# Minibinder variants against a DUF3783 domain-containing protein

A tryptophan, the only one in the target sequence, sat in a loop at the site studied here, among leucine-rich helices and short stretches of strand. The target was a DUF3783 domain-containing protein from Eubacteriales, and the binder was a 65-residue helical miniprotein.

Target sequence: MKPTILLFNFTDKTRYNSVIKAILPLKIKIKKVDREDYLQPIGYLAGKKDIDPAVEKYEGPELADEMLLISDLTDMKLNQLLLSLKKSSVRIKLKAVLTQNNEKWNPIQLYEELIKEHEALNK

Starting binder: NRIAILLEQIKELVELFKWRYKEELEKLGKDPEEVLREEAKKPGAVPIYAYRYRKLMKELEEELQ

A model of the two together, with the target as the first chain:
Amino acid sequence: MKPTILLFNFTDKTRYNSVIKAILPLKIKIKKVDREDYLQPIGYLAGKKDIDPAVEKYEGPELADEMLLISDLTDMKLNQLLLSLKKSSVRIKLKAVLTQNNEKWNPIQLYEELIKEHEALNK
Amino acid sequence: NRIAILLEQIKELVELFKWRYKEELEKLGKDPEEVLREEAKKPGAVPIYAYRYRKLMKELEEELQ
Repeated sequence: MKPTILLFNFTDKTRYNSVIKAILPLKIKIKKVDREDYLQPIGYLAGKKDIDPAVEKYEGPELADEMLLISDLTDMKLNQLLLSLKKSSVRIKLKAVLTQNNEKWNPIQLYEELIKEHEALNK
Repeated sequence: NRIAILLEQIKELVELFKWRYKEELEKLGKDPEEVLREEAKKPGAVPIYAYRYRKLMKELEEELQ
């Protein structure tokens, strides 16, 4: 299983390029997830072979916020990622780690959970 | 000394969290590390800072036993 960073809602080229610039030196696989795949389990999107894909394509709206998901990073690489984003002044609202507990969620479900947690910070 | 290293790593993580959520934390009026501690207890989705904090605290707890 290769360490991977999955990017959601990065169709804006300027934002995408800023994020890529910040994380490219870390030599982590980057996967830009297309909106039509937002019904897929996030574990499947990250390359887990024991998780089956969904058949239906997502036809709903894009996420309202950028979202980044980390799969299989070492603690050292994870810390380097956070430091690199700070150094490059790249702020991404929603950042999460793939776990056994959330690997069968799709990106829509992940987004909704992260928004709940982020809104707790806003209160 | 391993405990000292873990404490420095926790301090660095709290500073990164404060940097990223400066405005939100100011509005909330709570201690940033307390916020991280509360978020680290949640099972579902795992925000990157809370995930890292939980691992560091587990390692620190093991060293203190």

All structures were modelled, and all effects on binding were computed from them rather than measured. Below, residues numbered up to 65 are the binder's, and those from 70 upward are the target's.

## Round 1: Tyr21 to Leu, Glu59 to Phe

With Tyr21 to Leu and Glu59 to Phe, predicted binding weakened sharply. Tyr21 had hydrogen-bonded to the backbone of target Lys93 and rested against His118 and Leu121, while Glu59 lay near the like-charged Asp75. The variant could not be placed reliably. Losing the tyrosine hydroxyl may have mattered, but neither change was tested alone.

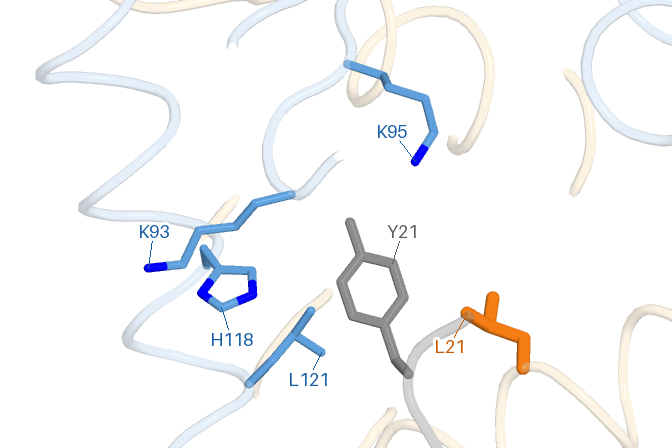
Tyr21 to Leu, laid onto the earlier design's pose near target Lys93, His118 and Leu121, with the old side chain gray, the new one orange and target residues blue. These views use one predicted model apiece and draw its polar contacts as dashes; the description keeps to bonds found in a majority of the models.

## Round 2: Tyr21 to Glu, Ala45 to Pro

Applied to the starting binder, Tyr21 to Glu and Ala45 to Pro were predicted to be detrimental to binding. No dependable pose emerged. Glutamate removed the ring beside target His118 and Leu121, and proline may have constrained the loop where Ala45 had met Trp105.

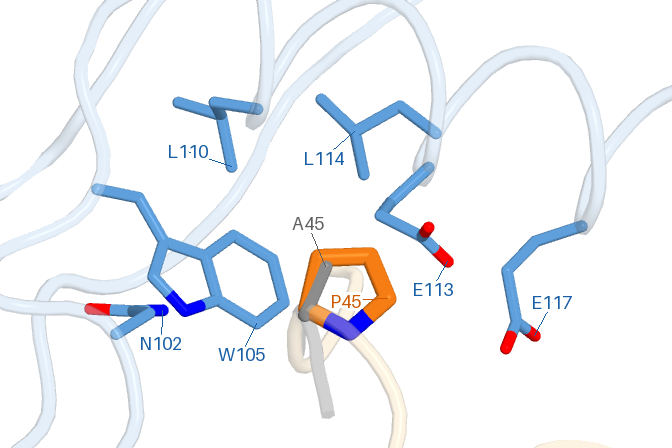
Ala45 to Pro near target Asn102, Trp105 and Glu113.

## Round 3: Glu12 to Ile, Glu24 to Tyr

The Glu12 to Ile and Glu24 to Tyr substitutions together reduced predicted affinity. Glu12 had only grazed target Asn79 and Leu83, as Glu24 had His118, Leu121 and Asn122. These faint contacts did not explain the loss, and the variant's placement was uncertain.

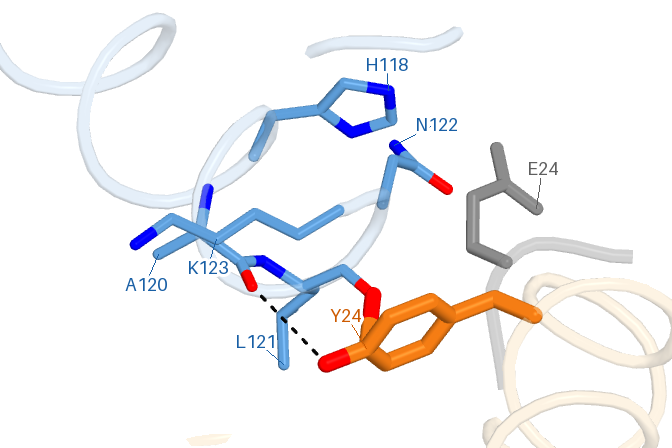
Glu24 to Tyr near target His118, Leu121 and Asn122.

## Round 4: Trp19 to Glu, Val46 to Tyr

The computed interface for Trp19 to Glu with Val46 to Tyr was far worse than the starting one. Trp19 had lain against target Lys86, Ser89 and Arg91, while Val46 touched Thr99 and paired its backbone with Val97. Without a trustworthy pose, the fate of these contacts was unclear.

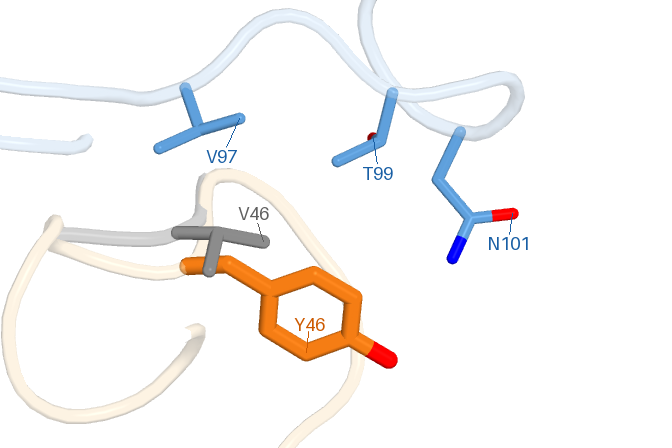
Val46 to Tyr near target Val97, Thr99 and Asn101.

## Round 5: Trp19 to Glu

When Trp19 to Glu was introduced alone, predicted binding was weakened, again with no reliable pose. Glutamate probably could not replace a broad ring lying along the target's lysine and arginine side chains. The loss was smaller than in round 4, suggesting that Tyr46 had added harm there.

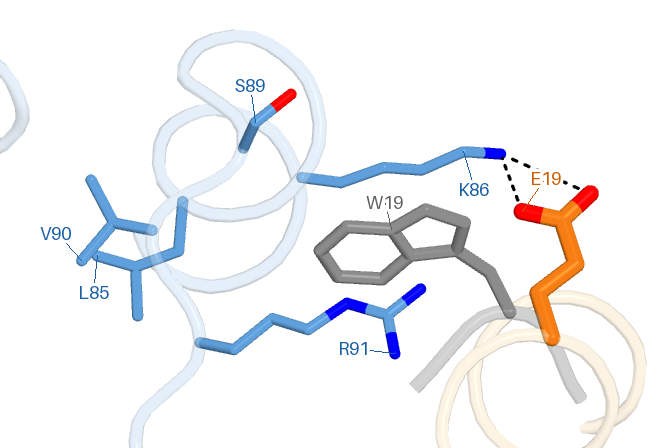
Trp19 to Glu near target Lys86, Ser89 and Arg91.

## Round 6: Ile48 to Tyr

According to the structural model, Ile48 to Tyr greatly decreased binding. Ile48 had occupied a largely hydrophobic pocket of target Ile70, Leu78, Leu82, Lys95 and Val97, hydrogen-bonding backbone to backbone with Lys95. The variant found no convincing position, plausibly because tyrosine was too large.

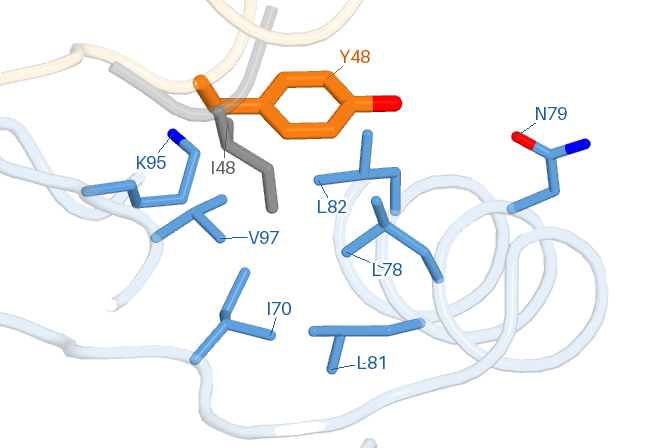
Ile48 to Tyr among target Ile70, Leu78, Leu82 and Val97.

## Round 7: Leu28 to Thr

With Leu28 to Thr, predicted binding improved. Leucine, late in the first helix, had touched target Leu121 and Lys123. Threonine met Asn122 instead, and binder Lys30 gained a hydrogen bond to the Lys123 backbone. A smaller, polar residue may have better suited the target's polar chain end. This variant became the best design so far.

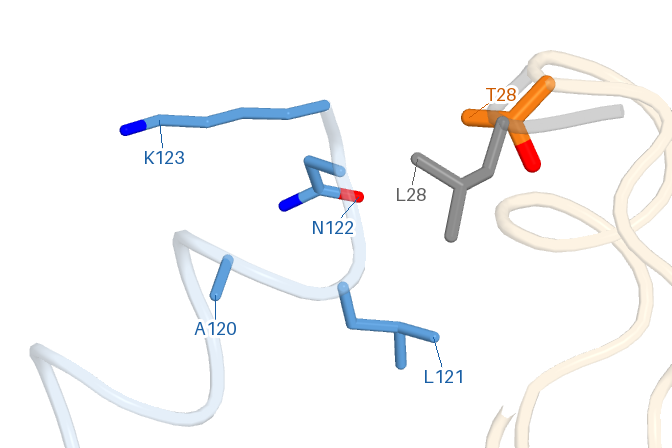
Leu28 to Thr near target Leu121, Asn122 and Lys123.

## Round 8: Leu16 to Val

Applied to the Thr28 design, Leu16 to Val was predicted to harm binding. Valine kept contact with target Leu82 and Lys86 but lost Leu83, probably for lack of reach, and Tyr21 lost its bond to Lys93. New contacts from Trp19 to Leu85 and from Tyr49 to Lys95 did not compensate.

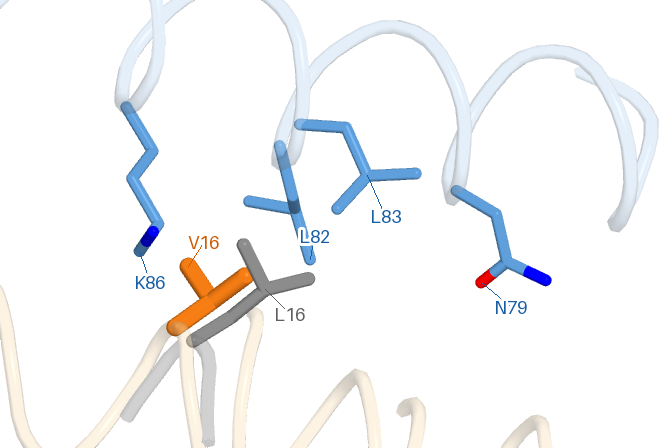
Leu16 to Val near target Leu82, Leu83 and Lys86.

## Round 9: Trp19 to Glu

The Trp19 to Glu substitution, now made alongside Thr28, greatly reduced predicted affinity. Glutamate formed a salt bridge with target Lys86 but gave up both packing and a backbone hydrogen bond with Arg91. Glu12 also lost its bond to Asn79. Charge pairing was apparently a poor substitute for the ring's coverage.

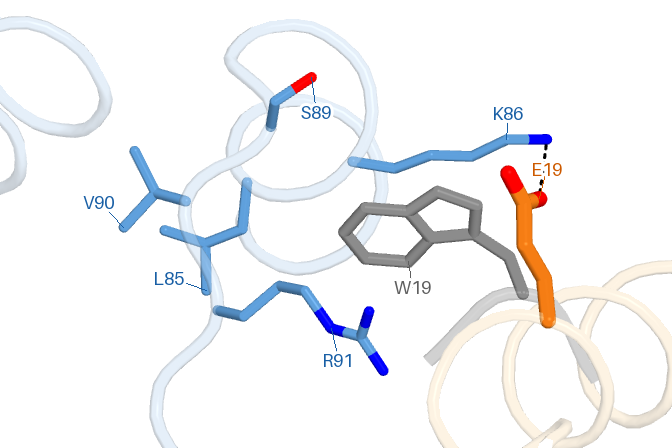
Trp19 to Glu beside target Leu85, Lys86 and Arg91.

## Round 10: Ala45 to His

The modelled interface for Ala45 to His was worse than that of the best design so far. Alanine had merely brushed target Glu117, whereas histidine touched Asn102, Trp105 and Glu113 and hydrogen-bonded to both glutamates. Elsewhere, Arg20 replaced Tyr21 in bonding to the Lys93 backbone, and Pro47 left Leu114. The added bulk may have shifted the binder unfavorably.

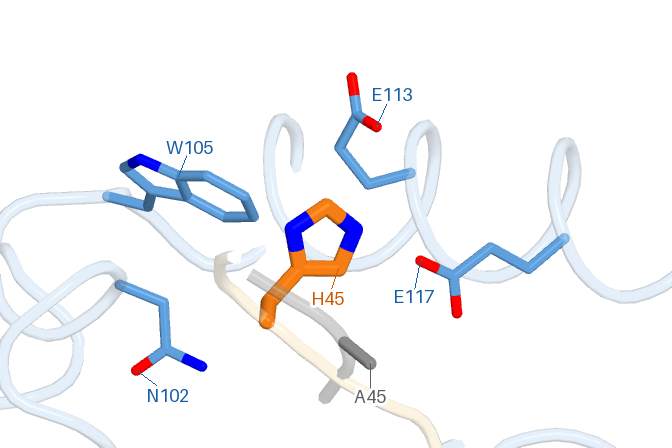
Ala45 to His near target Asn102, Trp105, Glu113 and Glu117.

## Round 11: Glu12 to Ala

When Glu12 to Ala was introduced, modelled binding was weakened. In the Thr28 design, Glu12 had hydrogen-bonded to target Asn79 and leaned on Leu83, and alanine seemed too short for either. Arg52 picked up a bond to Asn79, but Arg20 lost its bond to the Ile92 backbone.

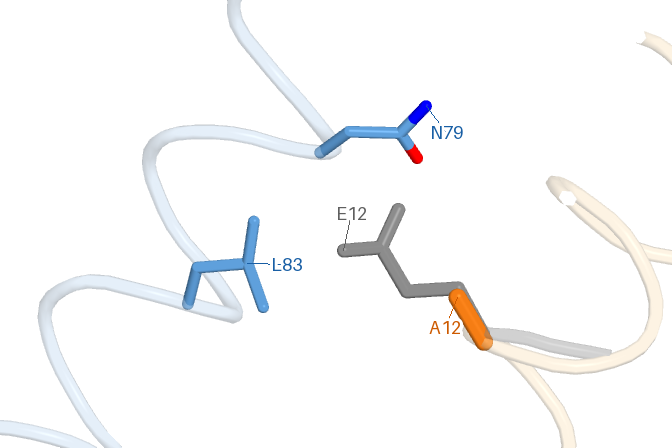
Glu12 to Ala near target Asn79 and Leu83.

## Round 12: Ile48 to Phe

According to the model, Ile48 to Phe decreased binding severely. Isoleucine's seat between target Leu78, Leu82 and Val97 gave way to an uncertain pose. Since phenylalanine lacks tyrosine's hydroxyl, the ring's size or shape was the likelier problem for both.

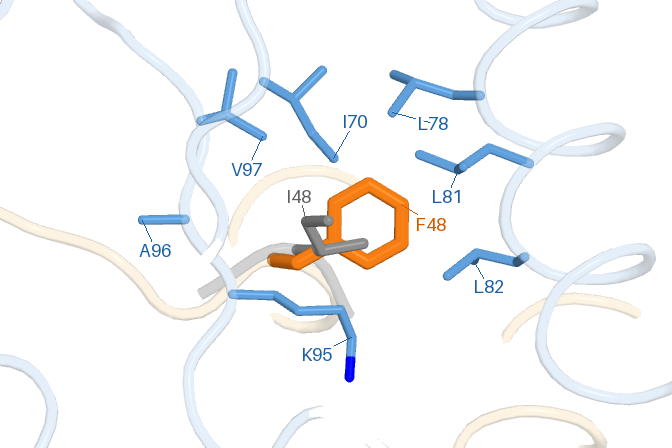
Ile48 to Phe among target Ile70, Leu78, Leu82 and Val97.

## Round 13: Ile48 to Val

With Ile48 to Val, predicted binding improved. Valine kept the same pocket partners and the backbone bond to target Lys95, while neighboring Tyr49 gained a hydrogen bond to that lysine. Being one carbon smaller may have let the third helix settle more comfortably. Val48 was carried forward with Thr28.

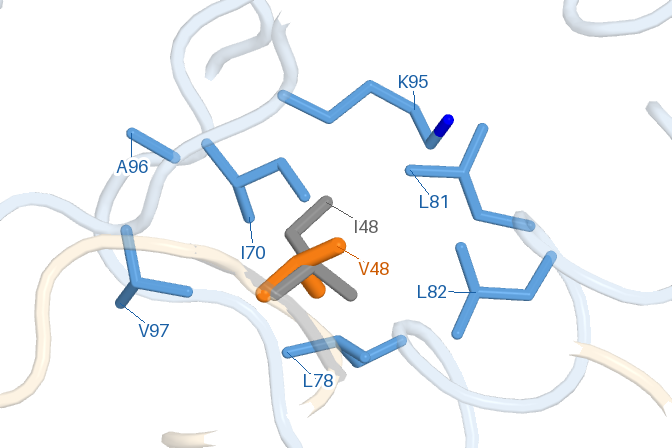
Ile48 to Val among target Ile70, Leu78, Leu82, Lys95 and Val97.

## Round 14: Trp19 to Leu

Applied to this updated binder, Trp19 to Leu was predicted to be highly detrimental. Leucine touched target Lys86 but no longer reached Arg91. Leu16 came away from Leu82, and the hydrogen bonds from Tyr21 to Lys93 and Tyr49 to Lys95 disappeared. Hydrophobicity alone seemed insufficient without tryptophan's breadth.

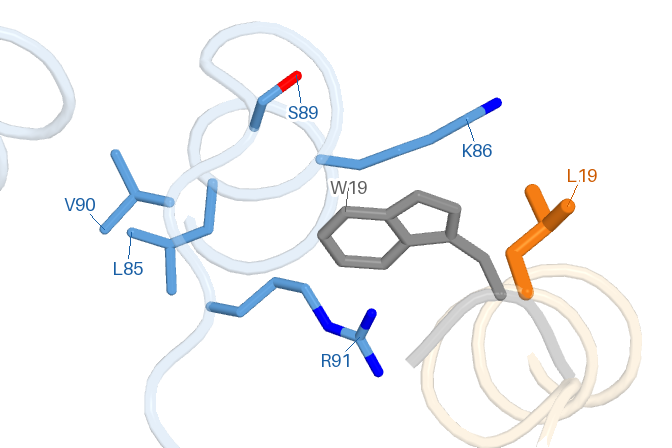
Trp19 to Leu near target Lys86, Ser89 and Arg91.

## Round 15: Phe17 to Ile, Arg52 to His

The Phe17 to Ile and Arg52 to His substitutions sharply reduced expected affinity. Position 17 lost its light touch on target Leu121. His52 stayed against Asp75 and Leu78 but lacked arginine's salt bridge to Asp75. Bonds from Arg20 to Ile92 and Tyr21 to Lys93 also vanished as others formed. Neither change could be blamed separately.

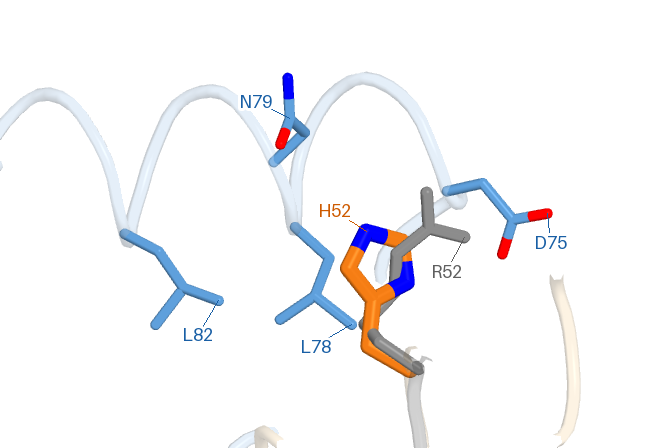
Arg52 to His near target Asp75 and Leu78.

## Round 16: Arg52 to Thr

The computed interface for Arg52 to Thr was worse than that of the best design so far. Threonine lost target Asp75 and scarcely reached Leu78, and contacts made by Glu12, Tyr21 and Glu24 also lapsed. Together with round 15, this suggested that Asp75 favored a long, positively charged partner.

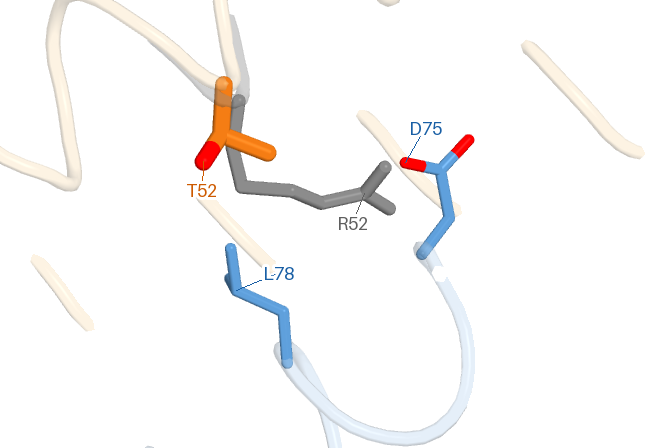
Arg52 to Thr near target Asp75 and Leu78.

## Round 17: Leu25 to Phe

When Leu25 to Phe was introduced, predicted binding was improved. From the first helix, leucine had only skimmed target Leu121, whereas phenylalanine rested against it. The larger ring probably closed a hydrophobic gap. Phe25 joined Thr28 and Val48 in the best design so far.

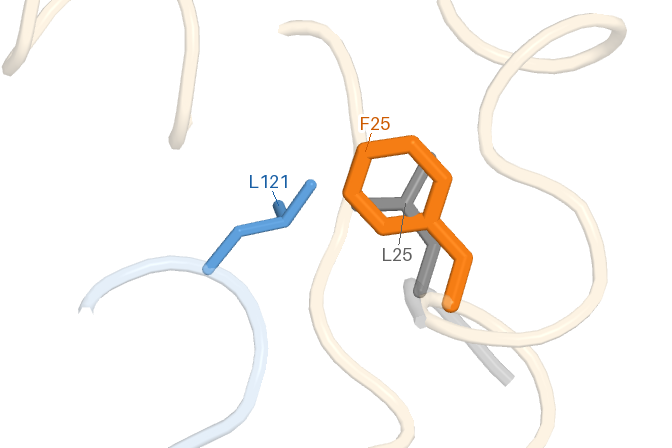
Leu25 to Phe beside target Leu121.

## Round 18: Glu39 to Met, Pro47 to Asp

According to the structural model, Glu39 to Met with Pro47 to Asp increased binding. Glu39 had sat near the like-charged target Glu117, while methionine lay against Ala120. Asp47 traded proline's packing with Leu114 and Glu117 for hydrogen bonds to His118 and, through its backbone, Glu117. Phe17, Lys30 and Val35 also gained contacts near the target's chain end. Reduced repulsion and new bonds may each have helped, and both changes were kept.

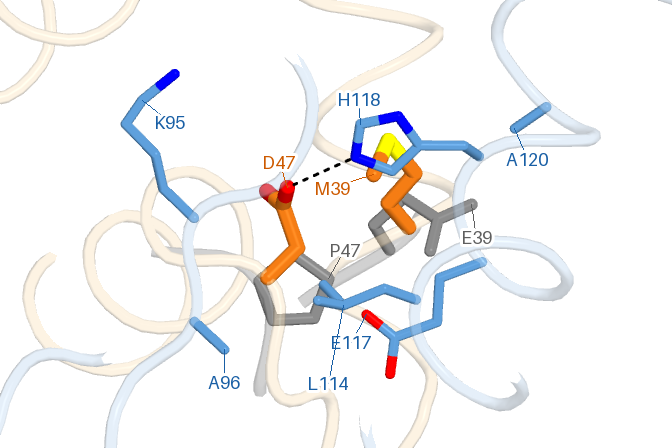
Pro47 to Asp and Glu39 to Met near target Leu114, Glu117, His118 and Ala120.

## The final design

The best design overall combined Leu25 to Phe, Leu28 to Thr, Glu39 to Met, Pro47 to Asp and Ile48 to Val. It was predicted to bind far better than the start, with a confidently modelled interface.

Final binder: NRIAILLEQIKELVELFKWRYKEEFEKTGKDPEEVLREMAKKPGAVDVYAYRYRKLMKELEEELQ

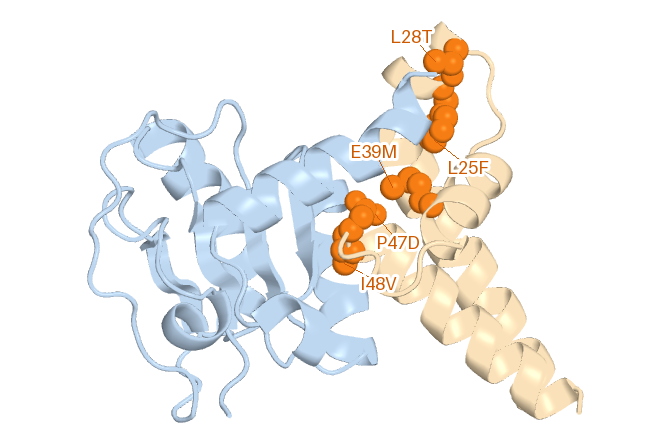
The final complex, with the target pale blue, the binder pale orange and side chains that differ from the start as orange spheres.

## What the predictions favored

At the center, the predictions favored a small, branched hydrophobic residue at binder position 48, with the backbones of positions 46 and 48 bonded to target Val97 and Lys95. Around it, they favored tryptophan at 19 across Lys86 and Arg91, leucine at 16 reaching Leu83, glutamate at 12 beside Asn79, and arginine at 52 opposite Asp75. Tyr21 also looked worth keeping, although it was only changed in pairs.

Toward the target's chain end, they preferred an aromatic ring at 25 against Leu121, a small polar residue at 28, and Met39 together with Asp47. They disfavored aromatic rings at 48, histidine at 45 despite its extra contacts, and the smaller side chains tried at 12, 16, 19 and 52.